Biochemist: How does a binder grip a surface that mixes small hydrophobic side chains with acids and amides, whose polar groups need new partners once water is pushed aside? That is the problem at this site on an antibiotic biosynthesis monooxygenase from a Chloroflexota bacterium.

The target sequence is: METVAIVLSVGEDRVDEFEQGFREHELPVWQDLSGRGVLVRASLSRLAITFQRTPDATEYLVIAVFADSEGHHQHDSHPGFQAWNTLADAYQVREPLAFGGETILRVDA

The starting nanobody is: QVQLVESGGGLVQAGGSLRLSCAASGAGSNFSVMTWFRQAPGKEREFVAAVGKILGTTTYLPSVKGRFTISRDNAKNTVYLQMSSLKPEDTAVYYCGGTQGYLFELPSHINYWGQGTQVTVSS

In silico complex, binder last:
Amino acid sequence: METVAIVLSVGEDRVDEFEQGFREHELPVWQDLSGRGVLVRASLSRLAITFQRTPDATEYLVIAVFADSEGHHQHDSHPGFQAWNTLADAYQVREPLAFGGETILRVDA
Amino acid sequence: QVQLVESGGGLVQAGGSLRLSCAASGAGSNFSVMTWFRQAPGKEREFVAAVGKILGTTTYLPSVKGRFTISRDNAKNTVYLQMSSLKPEDTAVYYCGGTQGYLFELPSHINYWGQGTQVTVSS
């Protein structure tokens, strides 16, 4: 099991377009991979806890948990993600910050 | 189909310089991150440098920082590695890599690889 976390930084004037595009393009990718047992869970959250920087961007946290260490490859190569990633370039004000690692402890509600 | 083609490797004396190039082509080659890795004989492939598409943000292996410079020309879909102050321990096959996602520091993160180009640094 592998957890991937990503911080996305979106221009303030593009927030609505980004969220709509994520719902239209990336959410179906998550649903497909979940149905195939590749993706255990995923979420997109608006970051609110540590907003110390200049407020010219809205930041998001993506959490994705994959069943094994190959799941992010299956996500990254998915045609729906590739199309979304190309569109999303226009909304982002910096490269995403990405982190990944083995899930060694887990609790589910 | 995605292709990555490296060039610019060769034999150089310690303290010398080389410039590696890697041209990307094909559908799906608009990589989020372009990278260089290297593999010395008997060792695993290790991360050397990365450059992002949006701002050109760079990340370096600490042992090459200040000596190597990665850059990217999005119009040519090409990544470069300018290597200076080369040392014998820099001897390796250098591989260009591209990511379709945002993870890049492990070989398992790389979606496509070039064929590799040999760099040999003599003492």
């Amino acid at each position: 099991m592998e957890t991937v976390a990503i911080v996305l930084s979106v221009g303030e004037d593009r927030v609505d377009e980004f969220e709509q595009g994520f719902r239209e393009h990336e959410l179906p990718v998550w649903q497909d991979l979940s149905g195939r047992g590749v993706l255990v869970r995923a979420s997109l959250s608006r970051l609110a806890i540590t907003f110390q920087r200049t407020p010219d961007a809205t930041e998001y946290l993506v959490i994705a948990v994959f069943a094994d260490s190959e799941g992010h490859h299956q996500h990254d190569s998915h045609p729906g993600f590739q199309a979304w990633n190309t569109l999303a370039d226009a909304y982002q004000v910096r490269e995403p910050l990405a982190f990944g690692g083995e899930t060694i402890l887990r609790v589910d509600a | 189909q995605v292709q990555l083609v490296e060039s610019g490797g060769g034999l150089v004396q310690a303290g010398g310089s080389l410039r590696l190039s890697c041209a990307a082509s094909g559908a799906g080659s608009n990589f989020s991150v372009m990278t260089w890795f290297r593999q010395a004989p008997g060792k695993e492939r290790e991360f050397v440098a990365a450059v992002g598409k949006i701002l050109g943000t760079t990340t370096y292996l600490p042992s090459v920082k200040g000596r190597f410079t990665i850059s990217r020309d999005n119009a040519k879909n090409t990544v470069y590695l300018q290597m200076s102050s080369l040392k014998p321990e820099d001897t390796a096959v250098y591989y260009c890599g591209g990511t379709q996602g945002y993870l890049f520091e492990l070989p398992s993160h790389i979606n496509y690889w070039g064929q590799g180009t040999q760099v040999t640094v003599s003492s």

Structural biologist: Every structure and outcome here is a computed prediction, unchecked by experiment. Numbering is sequential along each chain, without an antibody scheme. The binder's CDR2 lies along the target loop from Q92 to P96, CDR3 reaches the target's strands and helices, and CDR1 touches its helical N85. Each variant is compared with the reference, the best design so far.

Biochemist: What would you expect I54->D in CDR2 to do to binding strength?

Structural biologist: Probably weaken it greatly. The binder's I54 rests against target Q92, R94 and E95, with a backbone hydrogen bond to E95. Aspartate leaves no reliable complex, plausibly because it trades hydrophobic surface for negative charge near the target's acids.

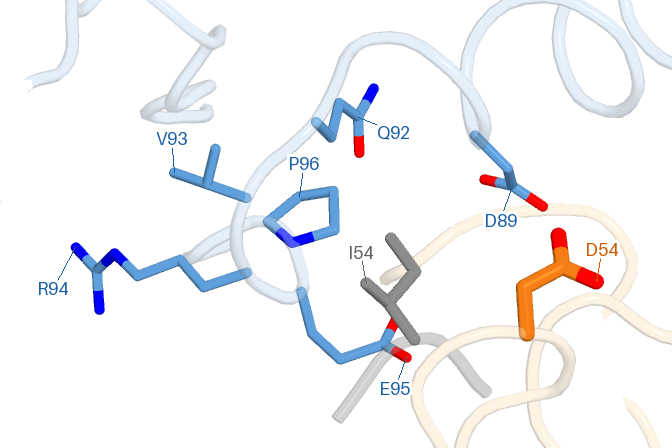
I54->D near target R94 and E95, with the old side chain gray, the new one orange and target residues blue. Each close-up shows one of several predicted models, with close polar atoms joined by dashes; the discussion ignores those that don't recur across predictions.

Biochemist: Which direction does affinity move with G101->Q in CDR3?

Structural biologist: Downward, in the prediction. Glycine only grazes target D76 and F81, yet with glutamine the binder's placement becomes uncertain. There may be little room for a side chain, or the loop may need glycine's flexibility.

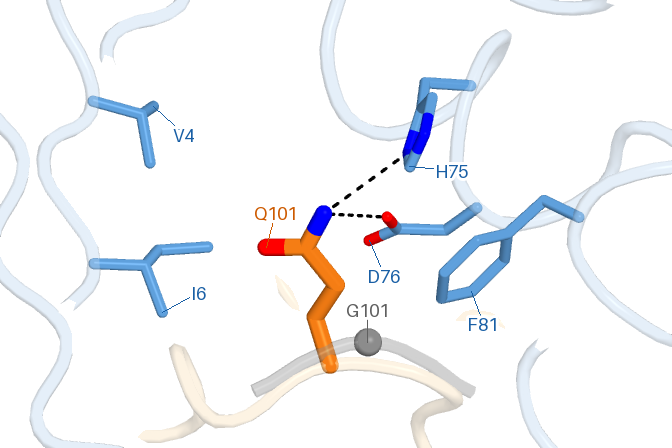
G101->Q near target D76 and F81.

Biochemist: Is L103->F, also in CDR3, something I'd regret ordering?

Structural biologist: No, predicted binding improves. Leucine lies against target V4, A98 and F99. Phenylalanine keeps those and adds H72 and G100, so the ring seems to cover this largely hydrophobic patch more fully. The binder's K53 also gains a backbone hydrogen bond to target E95. This becomes the reference.

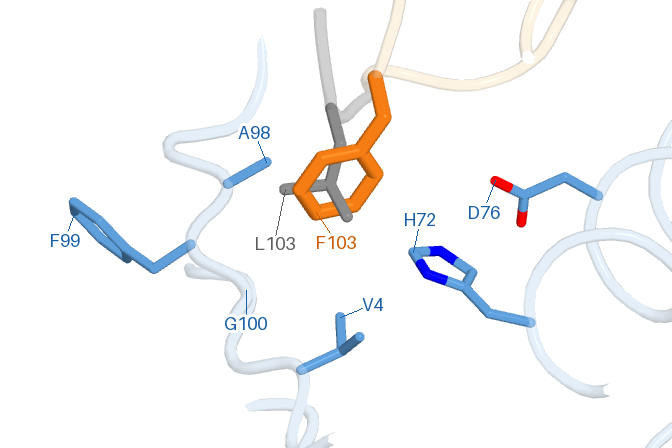
L103->F among target V4, H72, A98, F99 and G100.

Biochemist: Do S32->G in CDR1, I54->V and Y102->N in CDR3 together improve or spoil binding?

Structural biologist: They are predicted to spoil it badly. In the reference, the binder's S32 and Y102 both hydrogen-bond to target N85 and D89, while I54 sits against target V93, R94 and E95. No dependable arrangement survives. All three side chains shrink, and I can't apportion the blame.

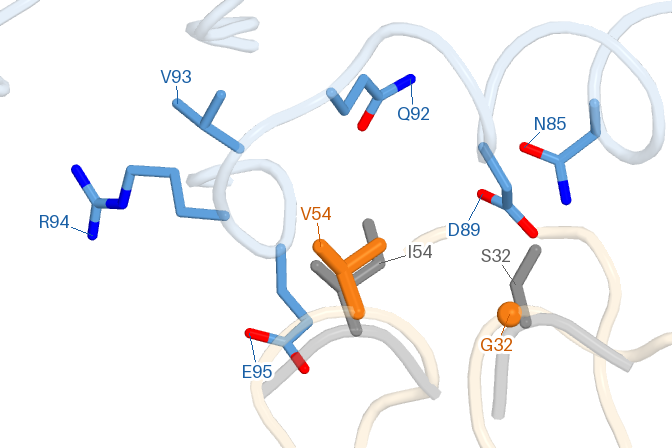
I54->V and S32->G near target N85, D89 and E95.

Biochemist: Does Y102->L alone push affinity up or down?

Structural biologist: Down, as modelled. Tyrosine touches target N85 and P96 and hydrogen-bonds to N85 and D89. Leucine contacts I6, P96 and A98 but has no hydroxyl. Hydrophobic contact alone apparently doesn't replace a long aromatic side chain with a polar tip.

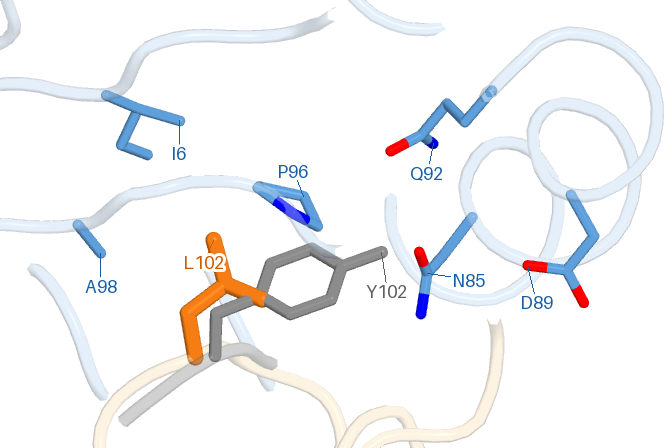
Y102->L near target I6, N85, D89 and P96.

Biochemist: What should I expect from I54->F?

Structural biologist: Probably weaker binding. Phenylalanine keeps target R94 and E95, including the backbone bond, and exchanges V93 for D89 and Q92. However, the binder's Y102 stops resting on target N85. The bulkier ring may disturb the surrounding fit.

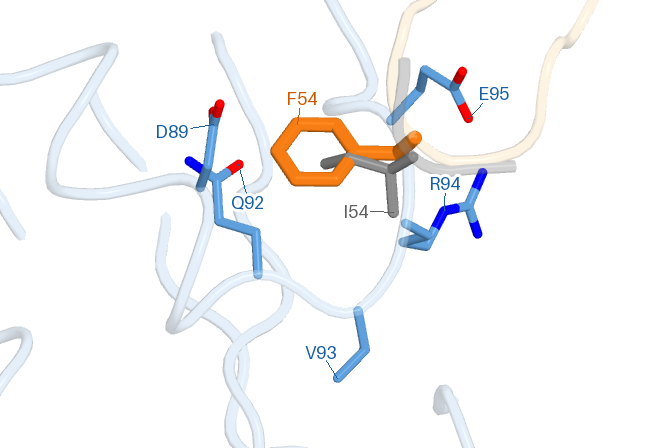
I54->F beside target D89, Q92, R94 and E95.

Biochemist: Which way does affinity go with G56->R in CDR2?

Structural biologist: The computed direction is downward. Glycine's backbone hydrogen-bonds to target E95, whereas arginine hardly reaches it, and the binder's T57 loses its own bond to E95. Opposite charges aren't enough here; glycine may permit the turn that aims these groups at the acid.

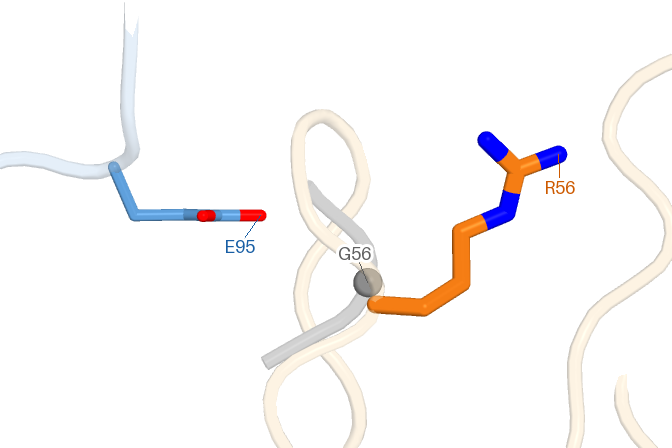
G56->R beside target E95.

Biochemist: Would I regret combining K53->R and T57->V in CDR2 with Y102->I?

Structural biologist: Probably; predicted binding gets worse. Arginine preserves the salt bridge to target D89, but the backbone bond from position 53 to E95 goes. Valine touches E95 without threonine's hydrogen bond. Isoleucine, like leucine, contacts target I6, P96 and A98 and gives up the bonds to N85 and D89. Any of these losses could contribute.

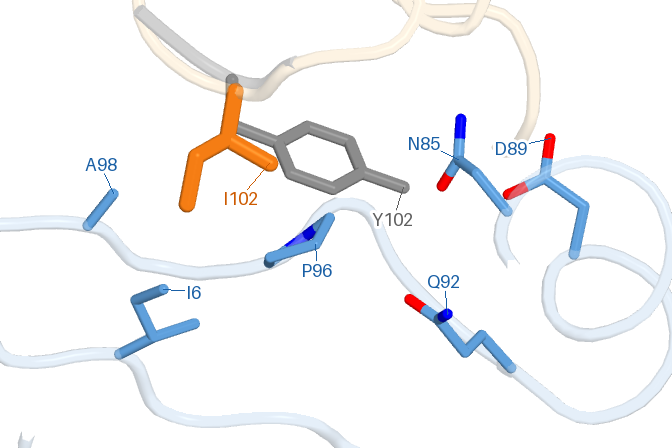
Y102->I near target I6, N85, P96 and A98.

Biochemist: Do K53->Y, I54->E and T57->R tend to help or harm binding?

Structural biologist: They harm it severely in the prediction, leaving no credible docking. The original binder residues supply the salt bridge to target D89, the packing along its loop and a hydrogen bond to E95. Glutamate at 54 recalls the earlier aspartate, but its effect isn't isolated.

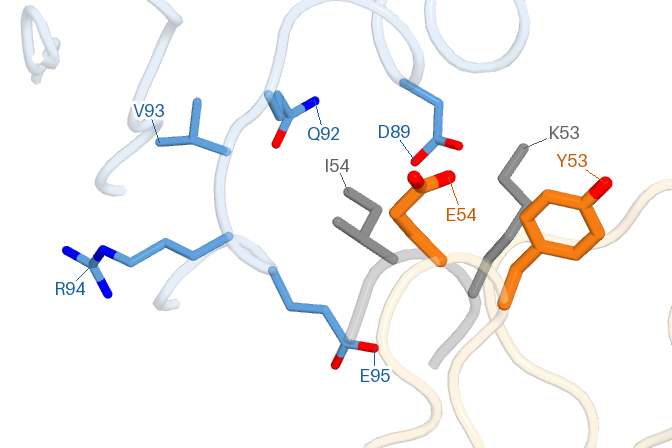
I54->E and K53->Y near target D89, R94 and E95.

Biochemist: Is affinity pushed up or down by I54->T?

Structural biologist: Far down, by prediction. Isoleucine's contacts with target V93, R94 and E95 give way to an unsettled complex. Threonine is similarly branched but smaller and polar, so even without a charge, losing hydrophobic surface here seems costly.

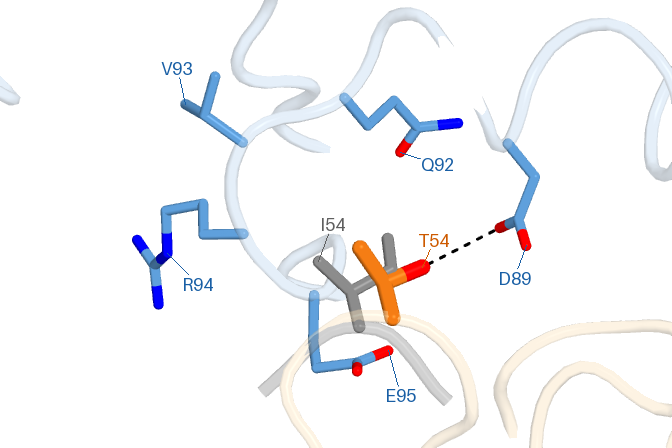
I54->T beside target V93, R94 and E95.

Biochemist: What would S32->N, I54->L and H109->D in CDR3 do to binding?

Structural biologist: Probably strengthen it. Asparagine keeps the hydrogen bond to target N85 but drops the one to D89. Leucine holds R94 and E95 and touches D89 instead of V93. Aspartate brushes target H72 and H73, where histidine had no lasting contact. Elsewhere, the binder's L55 gains packing on target E95, its Q100 shifts a backbone bond from N85 to Q82, and its K53 loses some contact. No single substitution can take the credit, and all three enter the reference.

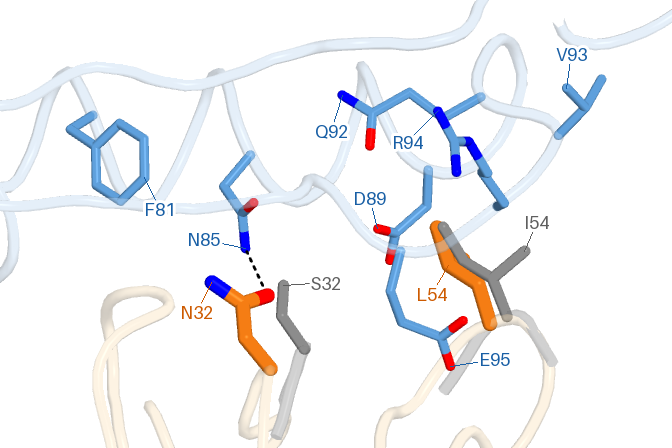
I54->L and S32->N near target N85, D89, R94 and E95.

Biochemist: Where does affinity move with L54->Y, Y102->A and F103->W?

Structural biologist: Steeply downward, we predict, and the binder finds no convincing position. The reference has L54 against the target loop, Y102 on target F81 and P96, and F103 on the strand patch. Removing one ring while enlarging two other side chains could create both a gap and crowding.

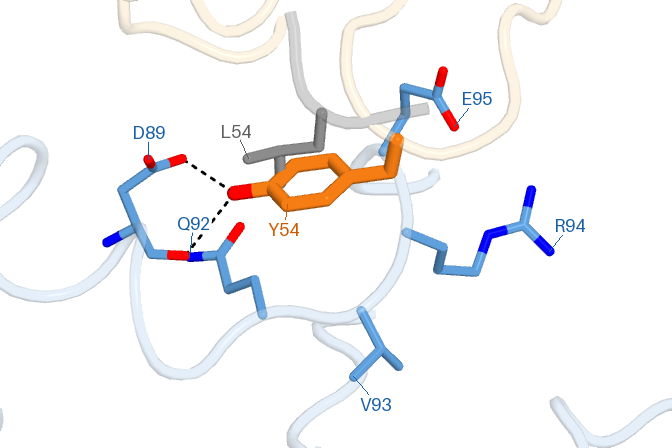
L54->Y beside target D89, R94 and E95.

Biochemist: Would I regret ordering G52->M in CDR2 with T99->V and I110->V in CDR3?

Structural biologist: No, modelled binding improves. Methionine lies against target E95, which glycine only skimmed. Binder positions 99 and 110 make no persistent target contact before or after. The binder's N30 gains a hydrogen bond to target T86, and its L54 and T57 add packing on Q92 and E95 respectively, although its Y102 loses the bond to N85. Methionine is the visible candidate, but the valines could shape CDR3 indirectly. All three carry forward into the reference.

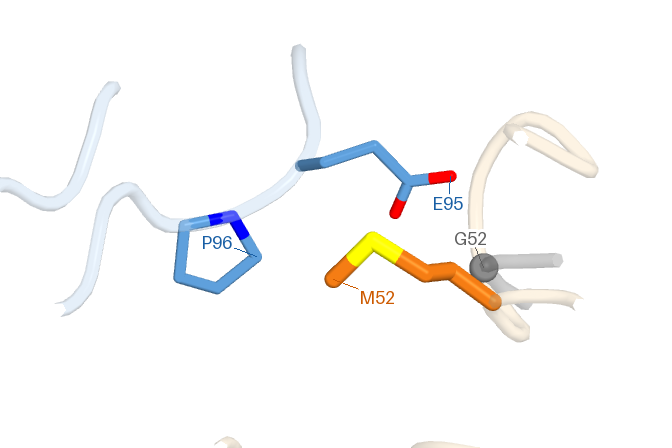
G52->M beside target E95 and P96.

Biochemist: Does N111->F in CDR3 improve or spoil binding?

Structural biologist: It is expected to spoil it. Asparagine scarcely meets target S77, while phenylalanine covers H73, D76 and S77, and the binder's Y102 regains its bond to N85. But the binder's L54 loses target D89 and its backbone bond to E95, and T57 loses packing on E95. The new contact on a polar helix may come at CDR2's expense.

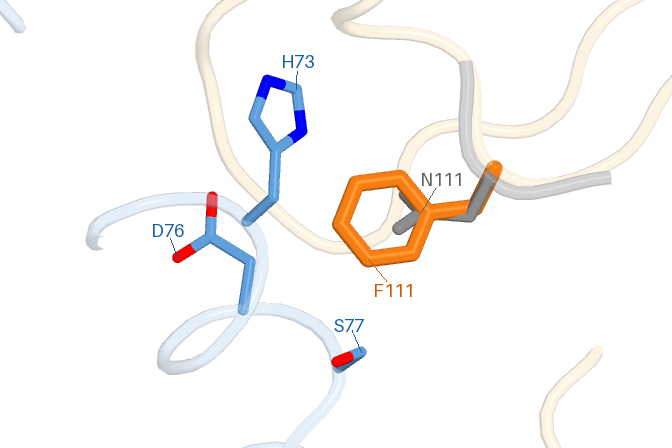
N111->F against target H73, D76 and S77.

Biochemist: Up or down for N32->S, M52->G and G56->S?

Structural biologist: A long way down in predicted affinity. Position 32 still bonds to target N85, and serine 56 keeps the backbone bond to E95. Methionine's packing on E95 goes, as do the binder's T57 backbone bond and packing there, and its N30 bond to target T86. A few gains elsewhere don't compensate. Two substitutions restore starting residues, which casts suspicion on G56->S without proving it responsible.

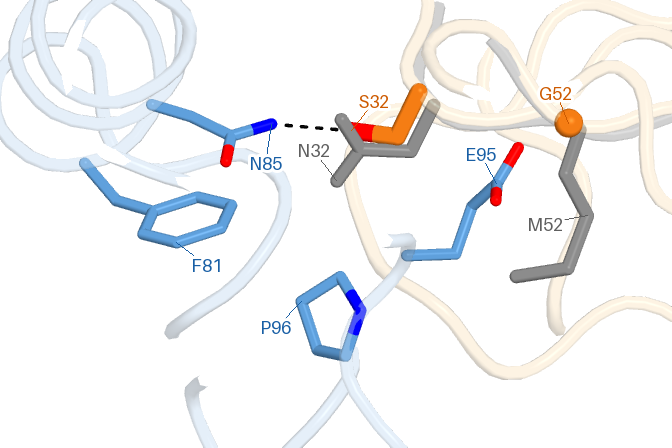
N32->S and M52->G near target N85 and E95.

Biochemist: What do you expect of L54->Y and Y102->D with S108->N in CDR3?

Structural biologist: Probably much weaker binding, with no trustworthy complex. In the reference, L54 contacts target D89, Q92 and E95, Y102 lies on target I6, F81, P96 and A98, and the S108 backbone bonds to target H73. Aspartate looks ill suited to tyrosine's hydrophobic surroundings, though the other substitutions may matter too.

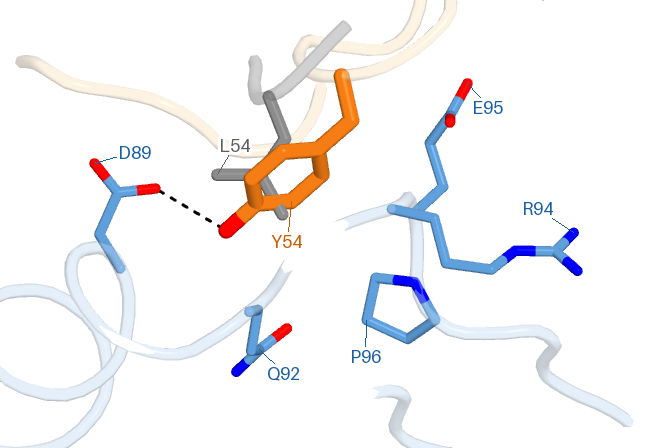
L54->Y near target D89, Q92 and E95.

Biochemist: Which direction does L54->F alone take affinity?

Structural biologist: Sharply downward, as computed. Phenylalanine keeps target D89, Q92 and E95 and adds R94 and P96, but loses leucine's backbone bond to E95. The earlier phenylalanine kept that bond and still fared worse, so the ring's bulk or shape is the likelier common cause.

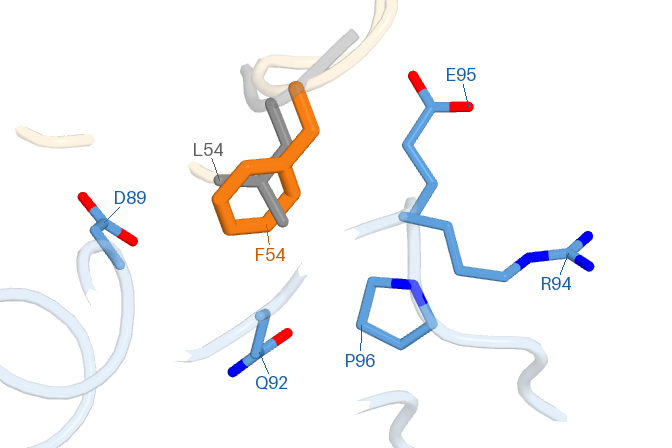
L54->F against target D89, Q92, R94, E95 and P96.

Biochemist: Would I regret L55->H and T57->E in CDR2 with G101->K?

Structural biologist: Probably; predicted binding gets far worse, and the complex no longer resolves clearly. The binder's L55 and T57 both touch and hydrogen-bond to target E95, with L55 also on R94, while G101 just grazes target D76. Glutamate could repel E95, and lysine adds bulk where glutamine already fared poorly. Their effects can't be separated.

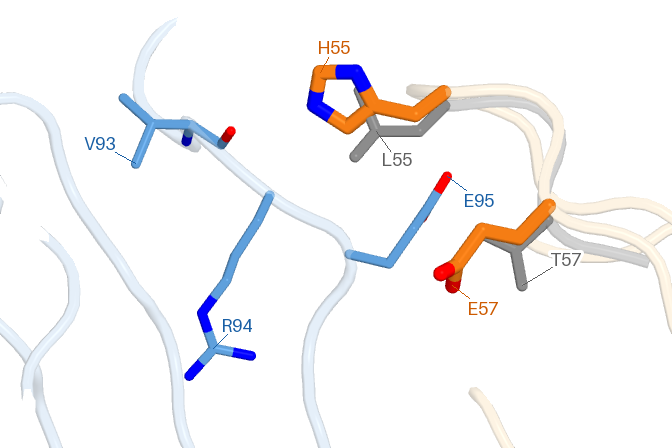
L55->H and T57->E near target R94 and E95.

Biochemist: Which design comes out best overall?

Structural biologist: The one carrying S32->N, G52->M, I54->L, T99->V, L103->F, H109->D and I110->V. It is predicted to bind far better than the start, with a confidently modelled interface.

Its sequence is: QVQLVESGGGLVQAGGSLRLSCAASGAGSNFNVMTWFRQAPGKEREFVAAVMKLLGTTTYLPSVKGRFTISRDNAKNTVYLQMSSLKPEDTAVYYCGGVQGYFFELPSDVNYWGQGTQVTVSS

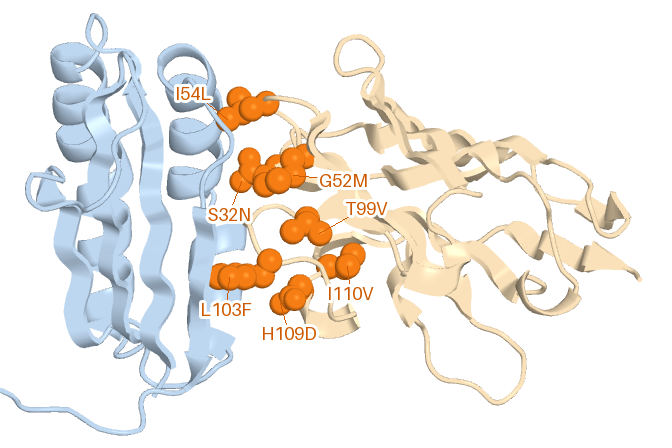
The final complex, with the target pale blue, the binder pale orange and side chains that differ from the start as orange spheres.

Biochemist: So what does this target want from a binder?

Structural biologist: The predictions favor a CDR2 that surrounds target E95, with backbone hydrogen bonds from binder residues 54 to 57, the T57 hydroxyl, and M52 alongside. They favor a positive side chain at 53 facing target D89, leucine or isoleucine at 54, and glycine at 56.

In CDR3 they favor glycine at 101, tyrosine at 102 over target I6, F81, P96 and A98, and phenylalanine at 103 on the patch around target V4 and F99. Hydrogen bonds to the helices complete the interface: binder N30 to target T86, N32 to N85, and the backbones of Q100 and S108 to Q82 and H73.

They argue against acidic, small polar or aromatic residues at binder position 54, large side chains at 56 or 101, an aliphatic replacement at 102, and added bulk, like phenylalanine at 111, that gains local contact while loosening the hold on target E95.